The target, a DUF6884 domain-containing protein: MKIYITHCSAQKNDLVKGSAVPPDVLYTSSKIQGFINNCKKLNVEWAIFSDLYGVIFSYEQIEWYDKHPNKVTETEYQQLLSEFDEKLRNYSEIWFYHHPKYFHKIYKRILDETTLKNKLHTFTHIYEIT
The starting binder, an antibody Fv made of a VH and a VL chain: VH: QVQLQQSGPELVRPGVSVKISCKGSGYTSTPYKMHWVKQSHAKSLEWIGVFNTVNGNINYNQKFKGRATMTVDKSSSTAYMELARLTSEDSAIYYCARRSLRDILRSGMEYWGQGTSVTVSS VL: DIVLTQSPASLAVSLGQRATISCRASESLYSKGKNSLNWFQQKPGQPPKLLISAATYLRSGVPARFIGSGSGTDFSLNIHPVEEDDTAMYFCQQDSRFRSTFGGGTKLEIK

Modelled complex:
């Protein structure tokens, strides 16, 4: 069982504030939409890593939020890490997007500290999704 | 509307196992978790565990770990809970309860089976 | 495991008055803008019925006289005005950290 994950972005759909919506409706950046559309076309599992909610599967619904990765406290980080490990434990391969230049330290820290490191891979371009 | 139909009453001797079924019906395409709950004669509710039907994750109450086994047959929309090495303390009503995985902010155990009475006679 | 302590164990309330049931958690249930505390009603011979989820969210089909409140470790269910049909057992339940526990229950009787 394989899953592809990218981290969230600040660009969100303001028209859905106050409603629970799936991540492909919430996140509006061209990069995240390109990722999602490619995963759908290839019929592969995908998720978004949120600085607030952690791993959000494609079928889960969340509300609009404003959370900067610099505002993640140590207590919040430990919860994000614990939930990352729990939600993804049954996948045999976990592919996490790593931008070549801009990759926030909390995402790097998740990848370094996850108990799932032996199944963890990174990718830099959507064409690596297979 | 979602409905959960459980298997009928069980009368068993100490030391055997019981396997309870919980069959879902209605318009049920929404991804979900299936919970199992014990209710003893004292009316207390005790959580046994949960099965995530999408990714297969299982979490047991520690008191039941090693005795309870939860499984799901997706093709028949049927969940199972097997409880081994029964004693008189296991005489209770056992419920299945379904929680939606879709709305993670506001969901709860919305749909319950009718309950399965298990009596362990000495 | 997170322990939920309900009080009182039973109460009797006159028709039309207020019933208040409290639930205290051994650890905070607040995370990600949500309190993972639910309220159930159970009548004899029936499974539990979900009344309120996320501490305050009233479920569809449940009368507005049921009000959930509280945050963190201290929660309450208020029923006002109490009606004859409210005679039941009431349970709080938490579902944080991929696990769950129930409170001990409160028996409500209408005089």

Every structure and every outcome in this talk was computed; nothing was tested at the bench. Binder residues are counted straight along each chain, not by an antibody scheme.

The site on the target had three parts. One was a loop running from Tyr59 to Glu63, with Tyr53 close by. The second was a helix face presenting Gln79, Glu83, Glu86 and Lys87. The third was the stretch from Arg89 to Tyr91. In the starting model, VH Pro31, Val54 and Leu101 packed on the target's Tyr59, VH Arg106 paired with its Glu63, and VL Lys32 and Phe98 covered the helix.

## Trial 1: VH Asn59Arg

The first change was Asn59Arg in CDR-H2 of VH. The asparagine hydrogen-bonded to the target's Glu86. With Asn59Arg introduced, the predicted result for binding was an impairment, so the starting design remained the baseline. Arg59 did form a salt bridge with Glu86, but it also sat close to the target's Arg89. Repulsion between those two positive charges probably offset the gain.

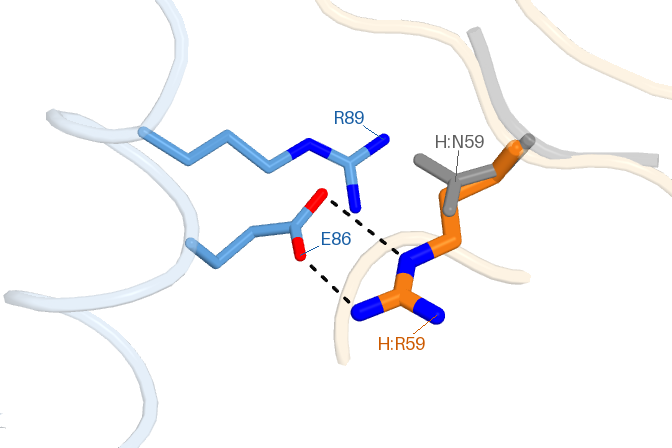
VH Asn59Arg beside the target's Glu86 and Arg89, with the old side chain in gray, the new one in orange and the target in blue. Here and below, any dashes link polar atoms that lie close in one sampled model; only those that persist from model to model count as bonds in the text.

## Trial 2: VH Asn52His, Ile58Trp, Asn59Arg and Arg102Thr

Four VH changes came together here. Asn52 had no steady contact, Ile58 gave a backbone hydrogen bond to the target's Arg89, and Asn59 bonded to Glu86. Arg102, in CDR-H3, packed on the target's Gln61 and shared a backbone-to-backbone hydrogen bond with it. Looking at the set, the predicted verdict was strongly favorable, and it became the baseline. His52 now packed on and hydrogen-bonded to the target's Tyr59, which may have helped, since histidine offers both a ring and polar nitrogens. Trp58 and Thr102 kept the earlier backbone bonds, and Arg59 again sat near Arg89. The four shared the credit.

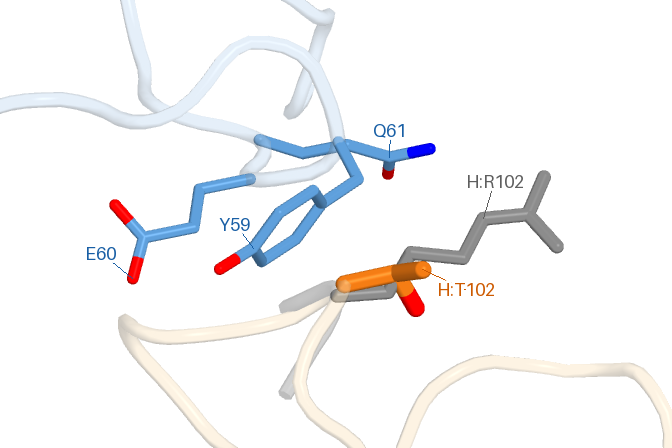
VH Arg102Thr beside the target's Tyr59, Glu60 and Gln61.

## Trial 3: VH Arg59Lys and Leu101Phe

Next came Arg59Lys with Leu101Phe, both in VH. Arg59 held the salt bridge to the target's Glu86, and Leu101 packed on its Tyr59. The thing to know about this pair is that it was predicted to weaken the interaction severely; the baseline stood. The model settled on no trustworthy arrangement, so there were no new contacts to read and no way to say which change did the harm.

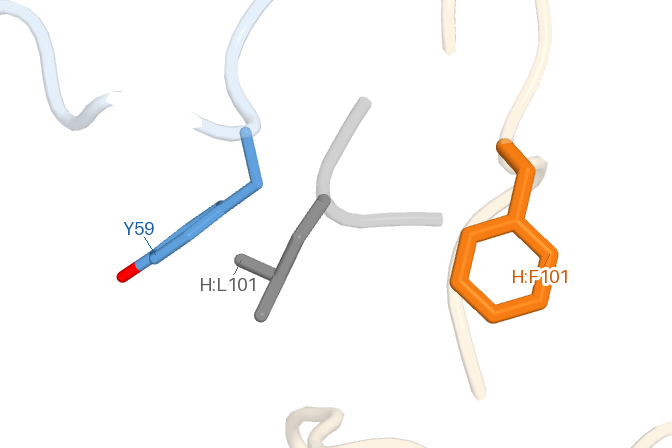
VH Leu101Phe, laid onto the earlier design's pose, beside the target's Tyr59.

## Trial 4: VH Arg59Gln

The same position was changed alone, Arg59Gln. Arginine there packed on and paired with the target's Glu86 while crowding its Arg89. So here's the deal with this variant: it was predicted to bind the target better, and it became the baseline. Gln59 packed on Glu86 and hydrogen-bonded to it. The likely reason is that a neutral side chain kept hold of Glu86 without setting a positive charge against Arg89.

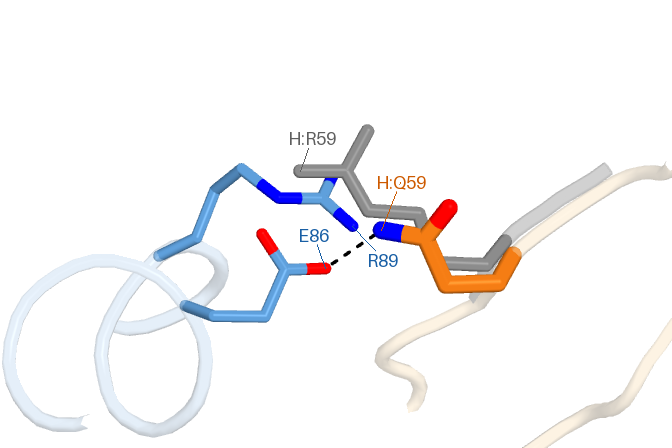
VH Arg59Gln beside the target's Glu86 and Arg89.

## Trial 5: VH Trp58Ser, Leu105Asn and Arg106Tyr, with VL Phe98Arg

This trial spanned both chains. In VH, Trp58 made its backbone bond to the target's Arg89, Leu105 packed on Tyr53, Ile62 and Glu63, and Arg106 formed a salt bridge with Glu63. In VL, Phe98 packed on the target's Glu83, Glu86 and Lys87. Set against the baseline, the variant's binding was predicted to be far worse, and it was dropped. No reliable pose emerged. Tyrosine cannot replace the charge of Arg106, which may have contributed, but four changes at once cannot be untangled.

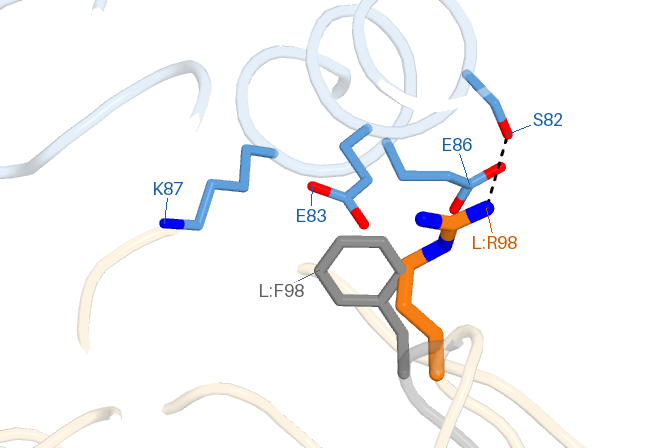
VL Phe98Arg beside the target's Ser82, Glu83, Glu86 and Lys87.

## Trial 6: VL Ser31Pro

A single change in CDR-L1 followed, Ser31Pro. The serine hydrogen-bonded to the target's Gln79. With proline introduced, the predicted effect on binding was an impairment, and the baseline was kept. Pro31 only grazed Gln79. Its side chain has no group that can hydrogen-bond, which probably explains the loss.

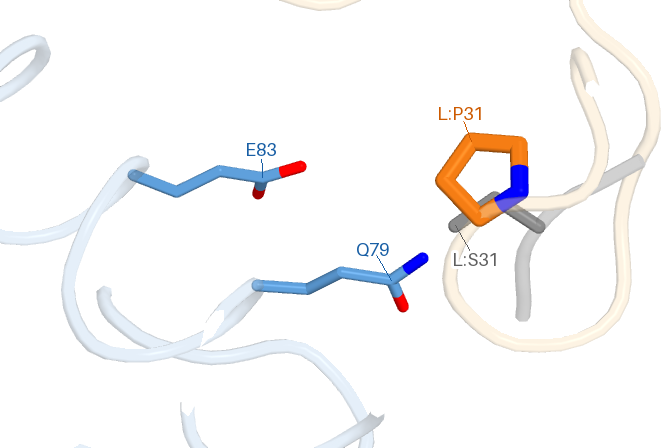
VL Ser31Pro beside the target's Gln79 and Glu83.

## Trial 7: VH Val54Tyr, Asn55Leu, Asn57Ile and Leu105Phe

Three of these VH changes fell in CDR-H2. Val54 packed on the target's Tyr59. Asn55 packed on Met1 and Tyr91, with a backbone bond to Asn90. Asn57 hydrogen-bonded to Arg89 and to the backbone of Glu86. The fourth, Leu105, packed on Tyr53, Ile62 and Glu63. Looking at the group, the predicted verdict was heavily unfavorable, and the baseline held. The model gave no dependable pose. Isoleucine cannot make the side-chain hydrogen bonds of Asn57, a plausible part of the damage, though not one this trial isolated.

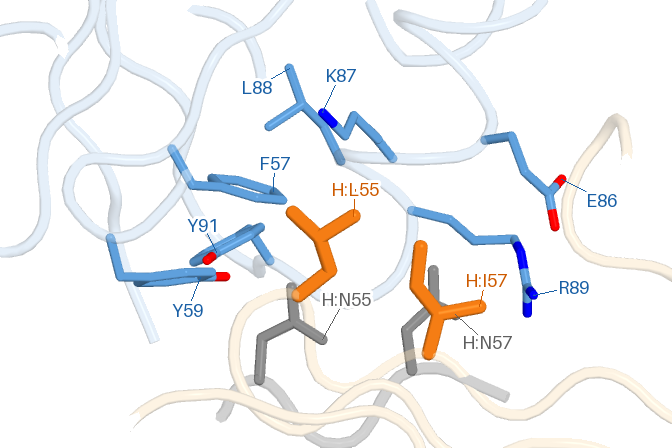
VH Asn55Leu and Asn57Ile, laid onto the earlier design's pose, near the target's Phe57, Tyr59, Glu86, Lys87, Leu88, Arg89 and Tyr91.

## Trial 8: VH His52Asn and Leu101Tyr

Here His52 returned to asparagine and Leu101 became tyrosine. Both old VH residues packed on the target's Tyr59, and His52 hydrogen-bonded to it as well. The thing to know about this pair is that it was predicted to weaken the interaction greatly, so it went no further. Asn52 and Tyr101 made only slight contacts. VH Tyr32 moved onto the target's Tyr59 and Glu60, but Pro31 lost Tyr59 and Thr102 lost its backbone bond to Gln61. Asparagine lacks histidine's ring, which probably cost some of the packing.

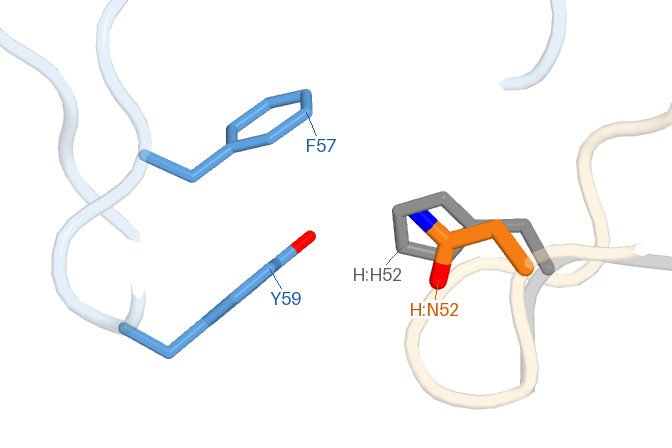
VH His52Asn beside the target's Phe57 and Tyr59.

## Trial 9: VH Thr102Lys

One change in CDR-H3, Thr102Lys. The threonine packed on the target's Gln61 and held the backbone-to-backbone bond there. So here's the deal: the lysine variant was predicted to bind far worse, and the baseline stayed. The whole pose shifted, leaving Lys102 with a glancing contact to the target's Glu63, while VL Ser31 lost Gln79. Positive charge alone doesn't explain it, because the original Arg102 had made the same contacts as threonine. The contacts leave the cause open.

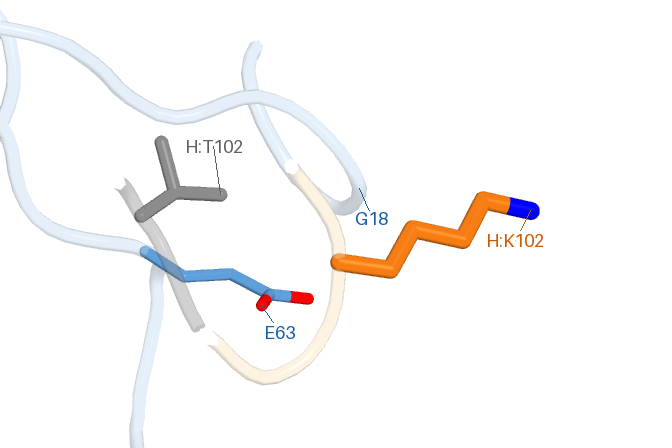
VH Thr102Lys, with the old binder laid onto the new pose, near the target's Gly18 and Glu63.

## Trial 10: VH Val54Asn and Leu105Phe

Val54, packed on the target's Tyr59, became asparagine. Leu105, packed on Tyr53, Ile62 and Glu63, became phenylalanine. Scored against the baseline, this pair's binding was predicted to be much worse, and it was set aside. Asn54 kept Tyr59 and added a hydrogen bond, but Phe105 held only Tyr53. VH Asp103 also ended up close to the target's Glu63, and repulsion between those two negative charges may have added to the cost.

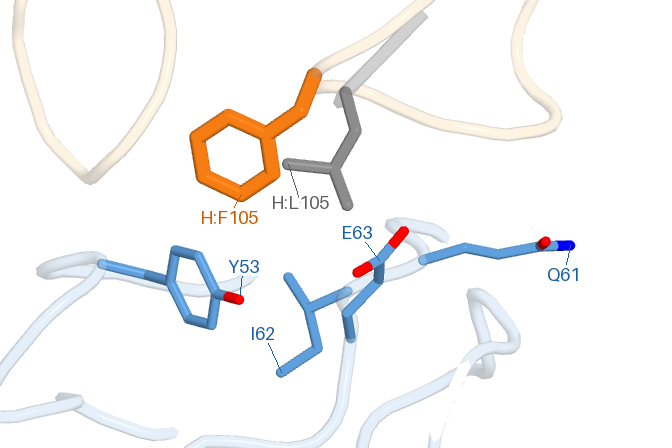
VH Leu105Phe beside the target's Tyr53, Gln61, Ile62 and Glu63.

## Trial 11: VH Leu101Ile and Leu105Gly

Two CDR-H3 leucines changed together: Leu101, on the target's Tyr59, and Leu105, on Tyr53, Ile62 and Glu63. With both introduced, the predicted result was a large impairment, and the baseline was unchanged. No pose could be trusted. Glycine has no side chain to pack with, so losing Leu105 may well have mattered, but Leu101Ile cannot be cleared.

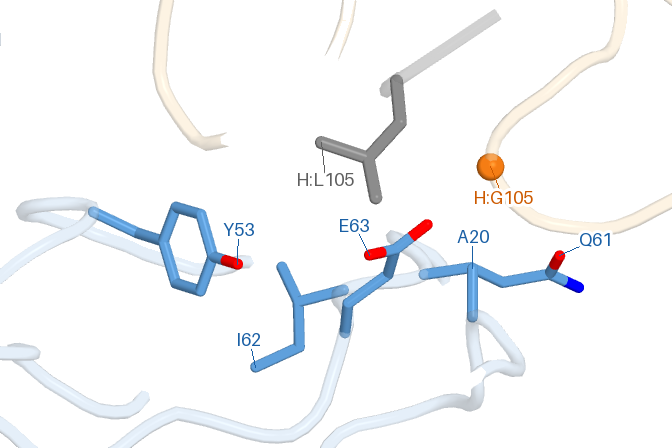
VH Leu105Gly near the target's Ala20, Tyr53, Gln61, Ile62 and Glu63.

## Trial 12: VH Gly56Leu and VL Phe98Ile

VH Gly56 merely brushed the target's Asn90, while VL Phe98 packed on Glu83, Glu86 and Lys87. Looking at Gly56Leu with Phe98Ile, the predicted verdict was strongly unfavorable; the baseline remained. Again the model offered no firm pose. Isoleucine lacks the broad aromatic ring, and leucine adds bulk at a glycine; either could be to blame.

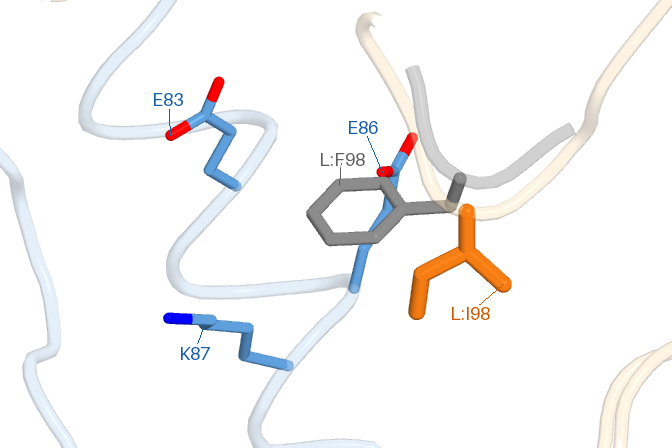
VL Phe98Ile beside the target's Glu83, Glu86 and Lys87.

## Trial 13: VH Pro31Ala and Gly56His, with VL Ser31Leu and Phe98Glu

VH Pro31 packed on the target's Tyr59 and Gly56 brushed Asn90. VL Ser31 bonded to Gln79, and Phe98 lay over Glu83, Glu86 and Lys87. The thing to know about this foursome is that it was predicted to weaken the interaction badly, and the baseline survived. There was no settled pose to inspect. Glutamate at 98 would bring negative charge towards Glu83 and Glu86, a likely but unisolated problem.

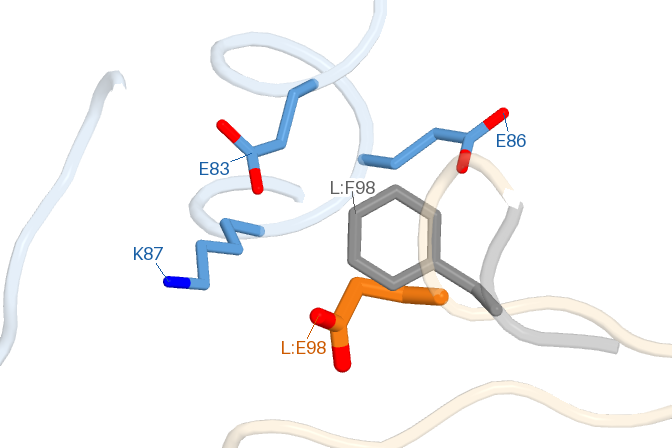
VL Phe98Glu beside the target's Glu83, Glu86 and Lys87.

## Trial 14: VH Ile104Val and VL Lys32Arg

VH Ile104 packed on the target's Glu60 and Ile62. VL Lys32 packed on Tyr53, hydrogen-bonded to its backbone and paired with Glu83. So here's the deal with this pair: it was predicted to bind better, and it became the baseline. Val104 kept only Glu60. Arg32 kept the Glu83 salt bridge, bonded to the backbone of Leu52, and packed on Leu52, Tyr53 and Gln79. Arginine's larger charged group probably allowed that wider reach, though the two changes were never separated.

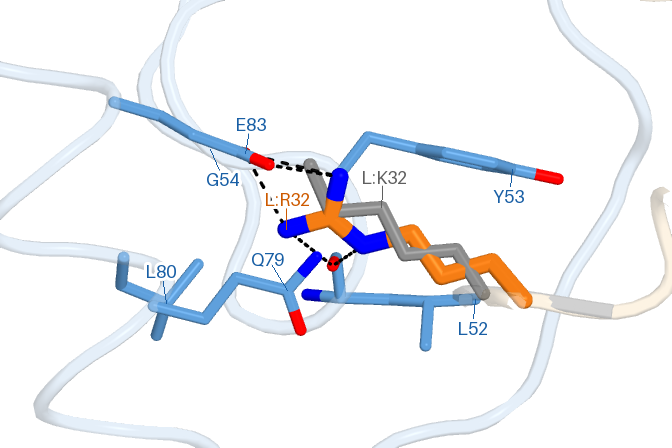
VL Lys32Arg near the target's Leu52, Tyr53, Gly54, Gln79, Leu80 and Glu83.

## What this target wants

That last variant was the best overall, predicted to bind far better than the starting design: VH: QVQLQQSGPELVRPGVSVKISCKGSGYTSTPYKMHWVKQSHAKSLEWIGVFHTVNGNWQYNQKFKGRATMTVDKSSSTAYMELARLTSEDSAIYYCARRSLTDVLRSGMEYWGQGTSVTVSS VL: DIVLTQSPASLAVSLGQRATISCRASESLYSRGKNSLNWFQQKPGQPPKLLISAATYLRSGVPARFIGSGSGTDFSLNIHPVEEDDTAMYFCQQDSRFRSTFGGGTKLEIK

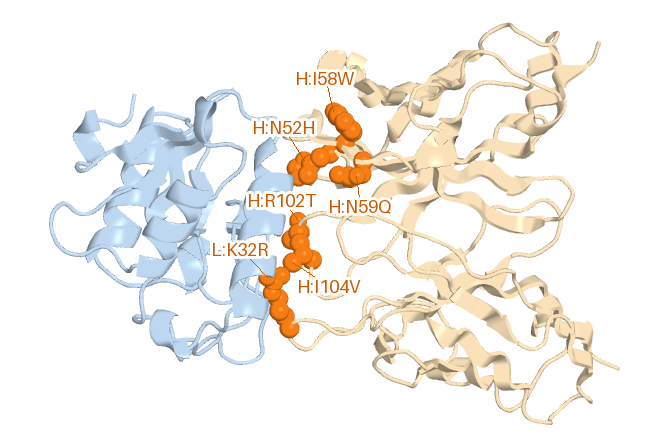
The whole final complex, with the target in pale blue, the binder in pale orange and the side chains that differ from the start as orange spheres.

The predictions favor surrounding the target's Tyr59 with compact packing from VH Pro31, Val54 and Leu101, plus a ring that can also hydrogen-bond, His52. Larger or reshaped side chains at 101 appeared only in losing combinations, so the warning against them is tentative.

Near the target's Glu86 and Arg89, they favor a neutral, polar side chain at VH 59. Glutamine beat arginine there in a clean comparison. Asn57 belongs to the same polar patch, and its replacement was tried only within a losing group.

In CDR-H3, threonine at 102 suited Gln61, and lysine there was clearly disfavored. Leu105 packed on Ile62 and Glu63, and Arg106 paired with Glu63. Asparagine, phenylalanine and glycine at 105 all came in losing sets, as did tyrosine at 106.

On VL, the predictions favor a long positive side chain at 32 to meet Glu83, with arginine looking promising, and a small hydrogen-bonding serine at 31, where proline alone did harm. Phe98 is best left aromatic: arginine, isoleucine and glutamate all appeared in variants that failed badly, though never alone.